Designing a minibinder against an Alcanivorax DNA-binding protein

How can a small helical protein grip a surface that mixes oily side chains, positive charges and exposed backbone? That is the problem posed by this site, formed largely by strands and loops, on a DNA-binding protein from Alcanivorax. Covering it means displacing water, which is costly wherever a polar group is left without a partner.

Target sequence: MALLLKGNVLGYKKVARTNNKTGEVIEQHYVGIQVPKENGYDGEAITYDIRISKQLFSEGLAAHYEKFKGQEVYVPVFPSVWKGEKSAGINWFFSGDGKPKGVKA

Starting binder: GNSLDKIVKKLLLIVMIMMLRMVADYLREKKKKDGKMTKKDFMKNANKMLKEHNKKIKDEGDPKAVLIDKKEFEKLADEYFKKIQQ

The structures and binding effects described here are a prediction model's presumably sensible guesses, and none has been measured.

The binder meets the target with helix 1, helix 2 and the following loop. Each round tests swaps on the baseline, the best design so far. Target residues are marked as such, and all others belong to the binder.

Q: What does L11Y+H53Y do in round 1?

A: It is predicted to be tolerated, and the starting design remains the baseline. In helix 1, Y11 covers the same target residues as leucine: V81, A88, G89 and I90. In helix 2, H53 only grazes the target, whereas Y53 rests on target F78 and hydrogen-bonds to the backbone of target P79, for no net benefit.

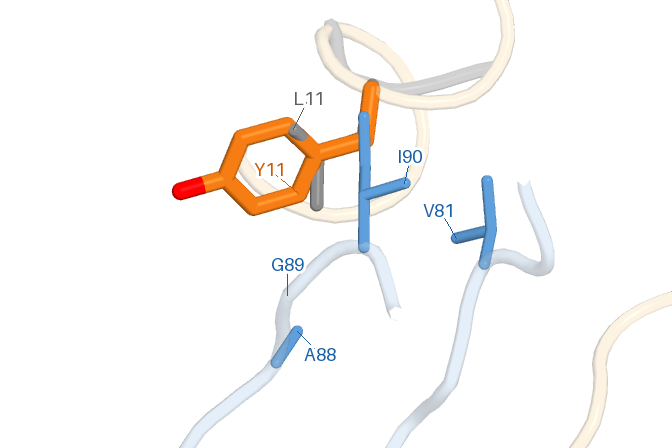
L11Y beside target V81, A88, G89 and I90 (blue), with the old side chain (gray) overlaid on the pose of the new one (orange). The close-ups each come from a single predicted structure, whose polar contacts are dashed; the text counts only contacts that most of the models share.

Q: How does D5E+V23I fare in round 2?

A: Predicted binding hardly moves, so neither helix 1 swap is kept. The longer E5 preserves the salt bridge to target K83, and I23 reaches target M1, which valine only brushes. Meanwhile, M18 loses contact with target L3 and P79.

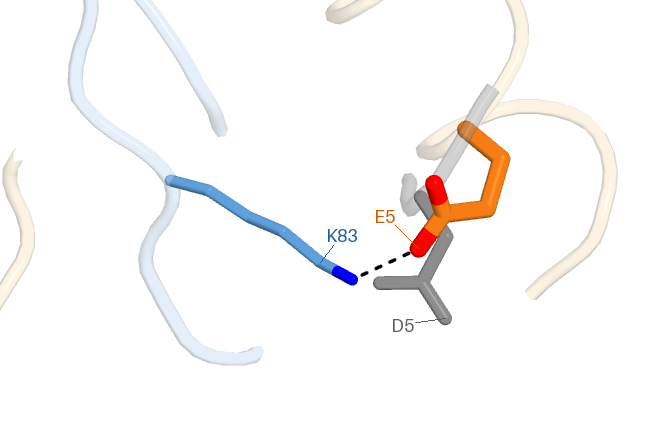
D5E beside target K83.

Q: What comes of L4V+P63D in round 3?

A: The pair is predicted to boost binding and becomes the baseline. Near the start of helix 1, the smaller V4 retains target K83, K86 and S87 but gives up target A88, which I7 picks up. Neither proline nor aspartate at loop position 63 makes a lasting contact here. An added negative charge may suit this basic surface, but the two effects are not separated.

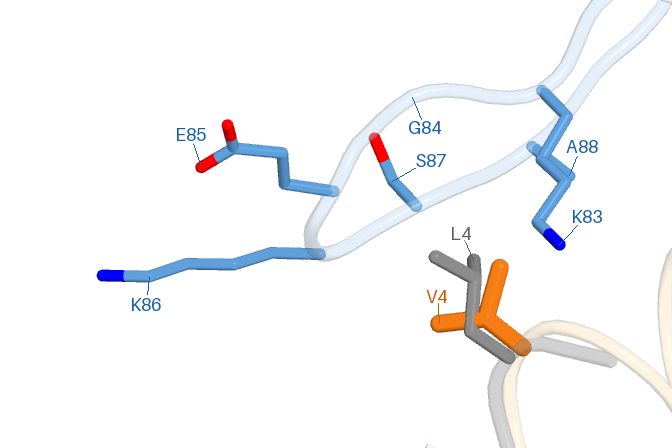
L4V beside the target stretch from K83 to A88.

Q: Round 4 tries I57H+V66D. What happens?

A: This is predicted to be severely damaging, and the baseline stands. In helix 2, H57 keeps isoleucine's contact with target S80, hydrogen-bonds to it and reaches target F78. In the loop, however, D66 loses valine's backbone hydrogen bond to target V81 and its packing against target V81, W82 and K83. A carboxylate is probably costly to bury there.

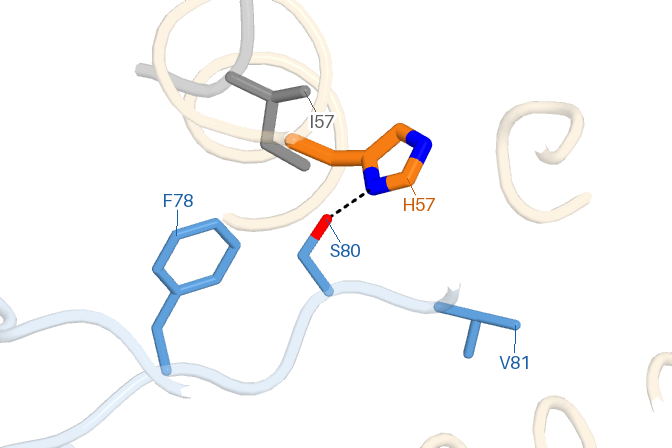
I57H with target F78, S80 and V81.

Q: What about I57V+K64E in round 5?

A: It is expected neither to help nor to hurt, and is set aside. V57 still meets target S80 and adds target F78, while E60 loses a salt bridge to target R51. Despite the charge reversal, loop residue 64 keeps its hydrogen bond to target K83, which uses only backbone atoms.

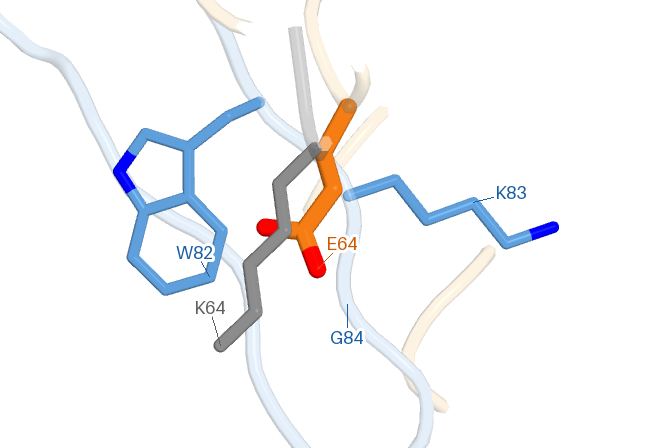
K64E with target W82, K83 and G84.

Q: Where does V15A+D62N lead in round 6?

A: It is predicted to diminish binding sharply and is dropped. A15 in helix 1 still touches target P79, though alanine offers less nonpolar surface. In the loop, neutral N62 forfeits aspartate's salt bridge to target R51 and merely skims target W82. Either change could be responsible.

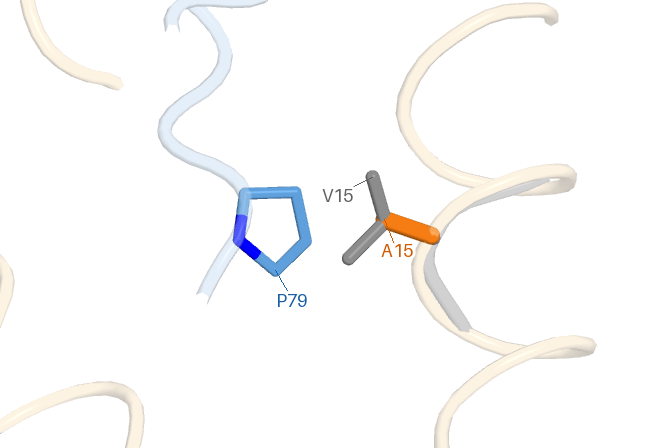
V15A near target P79, with the old binder overlaid on the new pose.

Q: How does round 7 turn out with L12M+E60R?

A: The swaps are predicted to be tolerated, leaving the baseline in place. M12 in helix 1 lies against target V81, as leucine does. In helix 2, E60 pairs with target R51, hydrogen-bonds to target K54 and touches target S53 and F93. R60 instead rests on target F78 and F93, where its long side chain may compensate for the lost polar contacts.

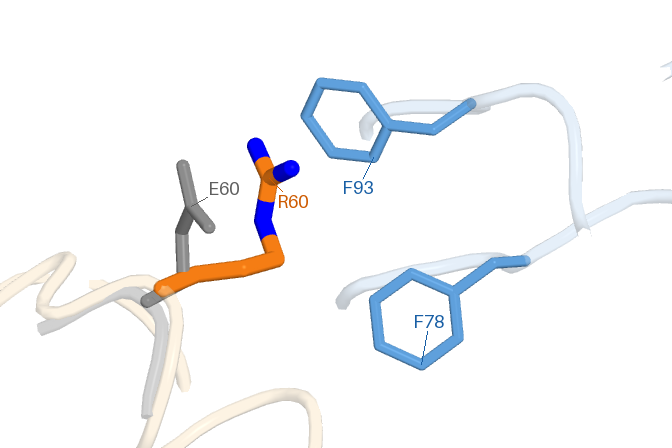
E60R near target F78 and F93, with the old binder overlaid on the new pose.

Q: What is the effect of K56V+K64Q in round 8?

A: Little change in binding is expected, and neither is retained. V56 in helix 2 touches target F78 just as lysine does, suggesting that this contact needs no charge. Q64 keeps the backbone bond to target K83 and adds contact with target R17.

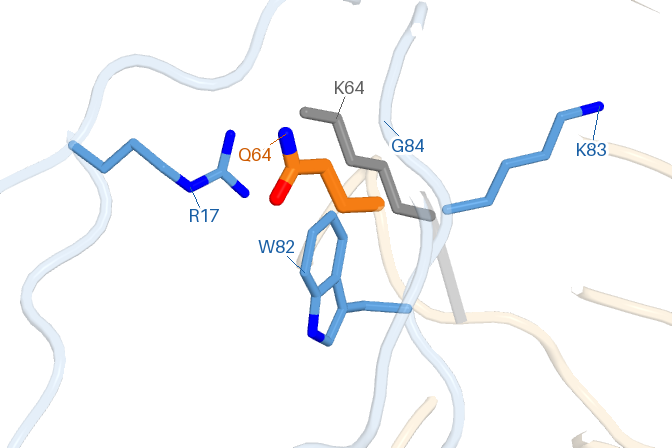
K64Q with target R17, W82, K83 and G84.

Q: Round 9 brings V4L+K64R. What follows?

A: The predicted effect is neutral, so the baseline holds. L4 takes target A88 back from I7. R64 keeps its backbone bond and leans on target W82, but sits near the like charge of target R17, which now pairs with D63. That leucine can return without evident cost hints that P63D matters more in round 3.

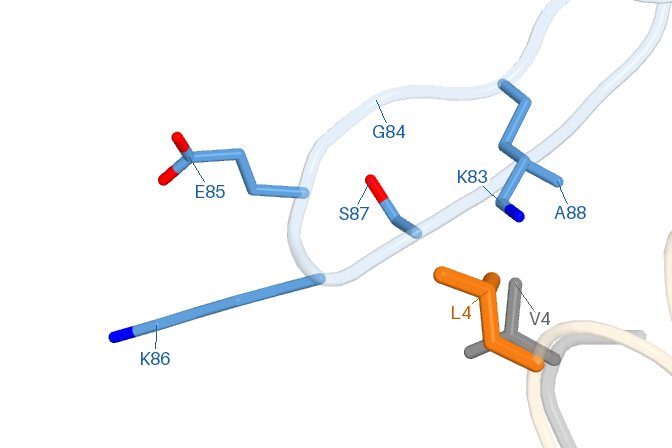
V4L beside the target stretch from K83 to A88.

Q: What does L12F+V23H do in round 10?

A: It is expected to hurt badly and is discarded. F12 still meets target V81, and H23 sits more fully on target M1 than valine does. Yet the binder shifts, separating I7 from target A88 and M18 from target P79. The two rings together may be hard to accommodate along helix 1.

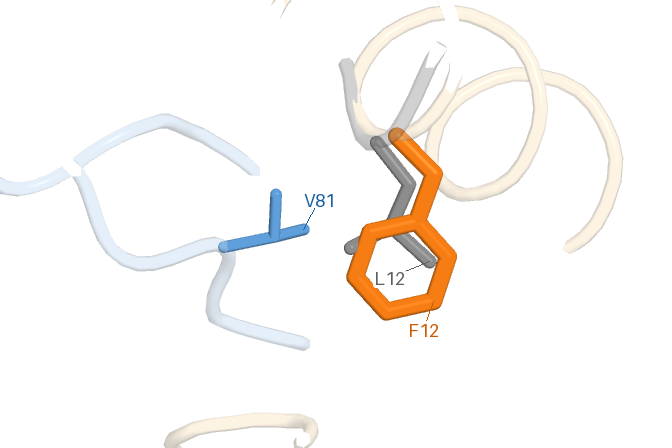
L12F near target V81, with the old binder overlaid on the new pose.

Q: And I57L+K64R in round 11?

A: This pair is predicted to be tolerated, without displacing the baseline. L57 preserves the contact with target S80. R64 keeps its backbone bond and lies against target W82 and R17. Both D62 and D63 gain salt bridges to that target arginine, perhaps offsetting repulsion from R64.

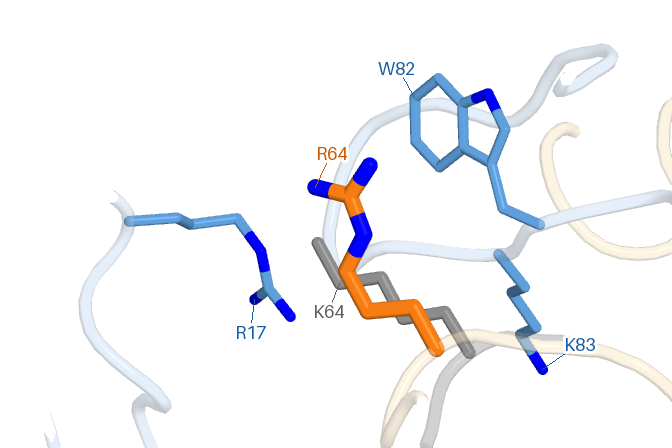
K64R with target R17, W82 and K83.

Q: How does L12Q+I57L fare in round 12?

A: It is predicted to be advantageous, and both swaps enter the baseline. Q12 maintains contact with target V81 despite its polar tip, while L57 spans target S80 and F93. V15, M19 and M22 gather around target F78 as K56 leaves it, plausibly sheltering the ring from water. I57L brings no gain alongside K64R in round 11, so Q12 or the combination may be what matters.

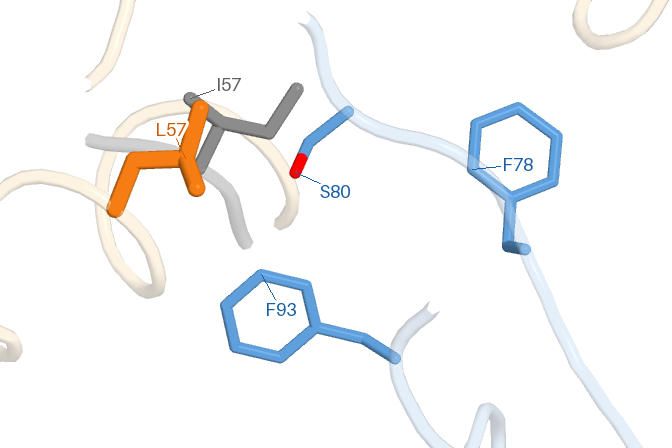
I57L with target F78, S80 and F93.

Q: What comes of V8A+K64N in round 13?

A: Binding is expected to stay about level, and the swaps are left behind. In helix 1, the shorter A8 keeps target K83 but no longer reaches target V81. N64 holds the backbone bond while shedding both lysine's packing and its like-charge encounter with target R17, changes that may cancel.

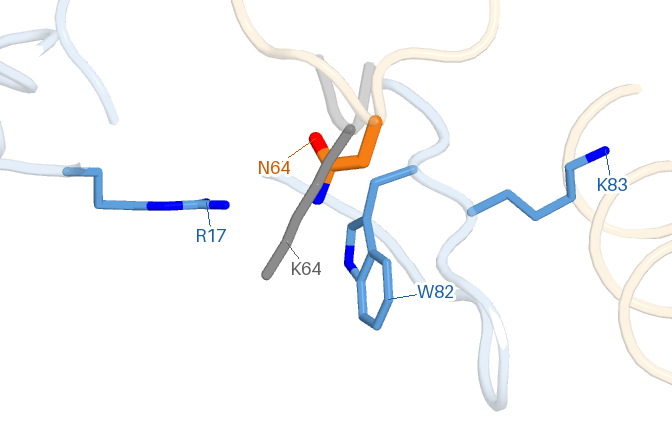
K64N with target R17, W82 and K83.

Q: Round 14 tests M22F+E60P. What happens?

A: The pair is predicted to diminish binding greatly and is rejected. The binder shifts, and position 22 in helix 1 leaves target F78 for target M1, A2 and L3. V15 and M19 lose that ring too. P60 keeps none of glutamate's contacts, and proline, lacking a backbone amide hydrogen, may also distort the end of helix 2.

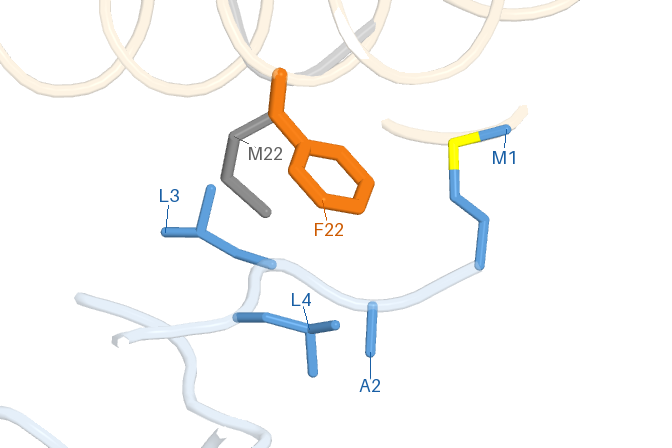
M22F near target M1, A2, L3 and L4, with the old binder overlaid on the new pose.

Q: What about D62Y+V66Y in round 15?

A: These loop swaps are predicted to be highly damaging, and neither is kept. In the baseline, D62 bridges target R17 and R51 and hydrogen-bonds to target Q28, while V66 lies along the target's V81 strand. The variant cannot be placed reliably, so its contacts are unknown. Lost charge and added bulk are both plausible causes.

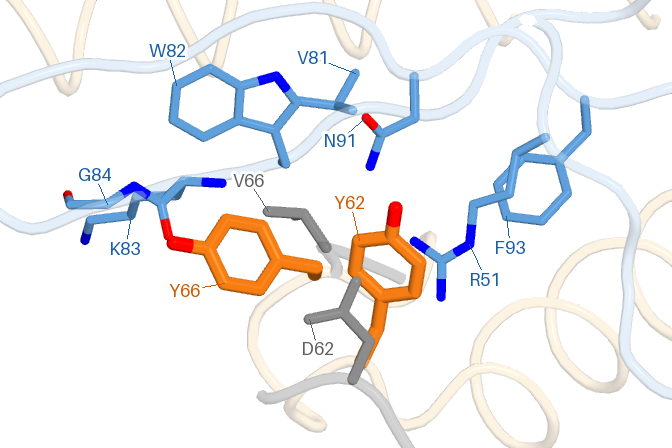
D62Y+V66Y overlaid on the earlier design's pose, with target R51, V81 to G84, N91 and F93.

Q: Where does L11N+M19E lead in round 16?

A: It is expected to hurt considerably, so the baseline stays. N11 retains target V81 and I90 but loses target G89. E19 leaves target F78 and scarcely reaches target P79, and V15 and M22 also come off the ring. Putting an amide and a charge on this face of helix 1 probably spoils its match to an oily surface.

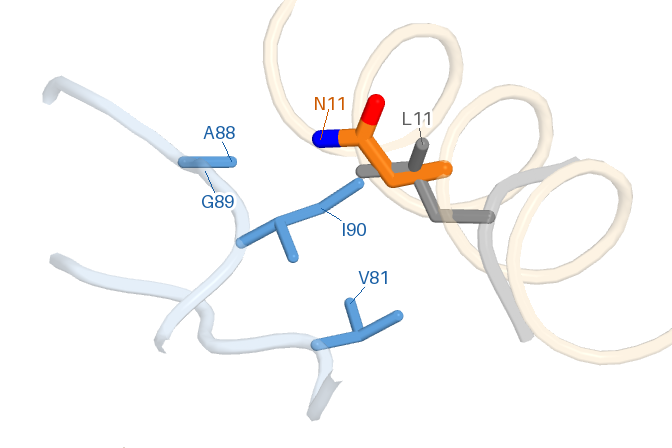
L11N with target V81, A88, G89 and I90.

Q: What is the effect of E60D+K64R in round 17?

A: It is predicted to diminish binding and is not adopted. D60 keeps target R51 and F93 but loses target S53 and K54. R64 trades packing on target R17 for target W82, while V15, M19 and M22 lose target F78. Since K64R is tolerated in earlier pairs, the shortened acid is the likelier cause.

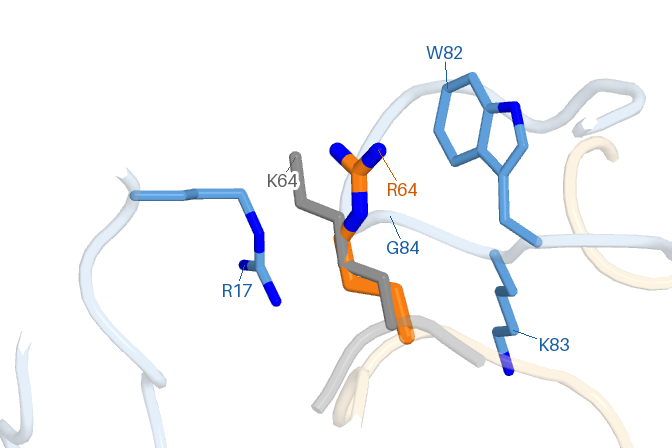
K64R with target R17, W82, K83 and G84.

Q: What does L57V+V66Y do in round 18?

A: It is predicted to be very damaging, and the baseline is unchanged. V57 keeps target S80 but falls short of target F93. Y66 preserves the backbone bond to target V81 yet loses packing on target V81 and W82, retaining only target K83. Valine at 57 is tolerated in round 5, on an earlier baseline, so suspicion falls mainly on the bulky tyrosine.

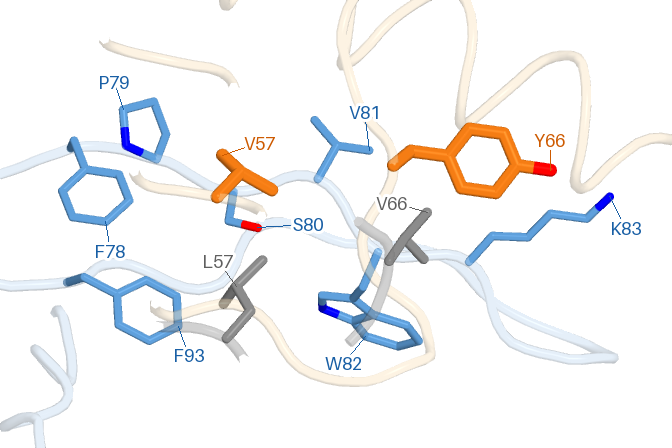
L57V+V66Y with target F78 to K83 and F93.

The best design overall comes from round 12 and carries L4V+L12Q+I57L+P63D: GNSVDKIVKKLQLIVMIMMLRMVADYLREKKKKDGKMTKKDFMKNANKMLKEHNKKLKDEGDDKAVLIDKKEFEKLADEYFKKIQQ

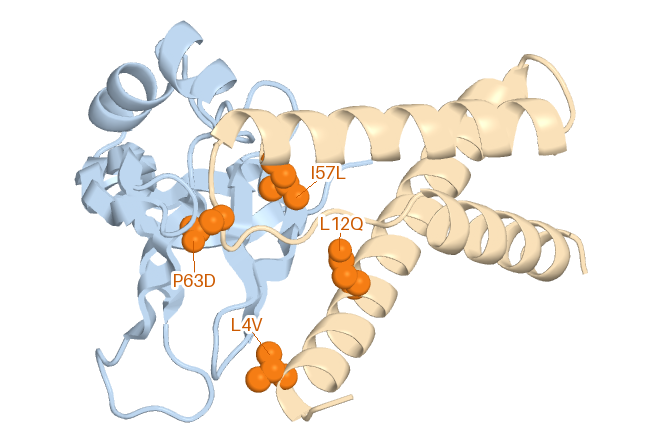
The whole final complex, with the target pale blue, the binder pale orange and side chains that differ from the start as orange spheres.

The predictions favor a largely nonpolar face on helix 1, with L11 against target V81, G89 and I90, and V15, M19 and M22 around target F78. Position 11 also accepts tyrosine, and position 12 accommodates glutamine. On helix 2, they favor leucine at 57, reaching target S80 and F93, and a long side chain at 60: glutamate pairs with target R51, though arginine is tolerated on an earlier baseline.

In the loop, they favor aspartates at 62 and 63 facing the target's arginines, and a compact valine at 66 that combines packing with a backbone bond to target V81. Position 64 bonds through its backbone and accepts varied polar side chains. Because swaps come in pairs, individual blame is uncertain, but the predictions argue against aspartate or tyrosine at 66, removing the charge at 62, proline or aspartate at 60, rings at both 12 and 23, and N11 together with E19.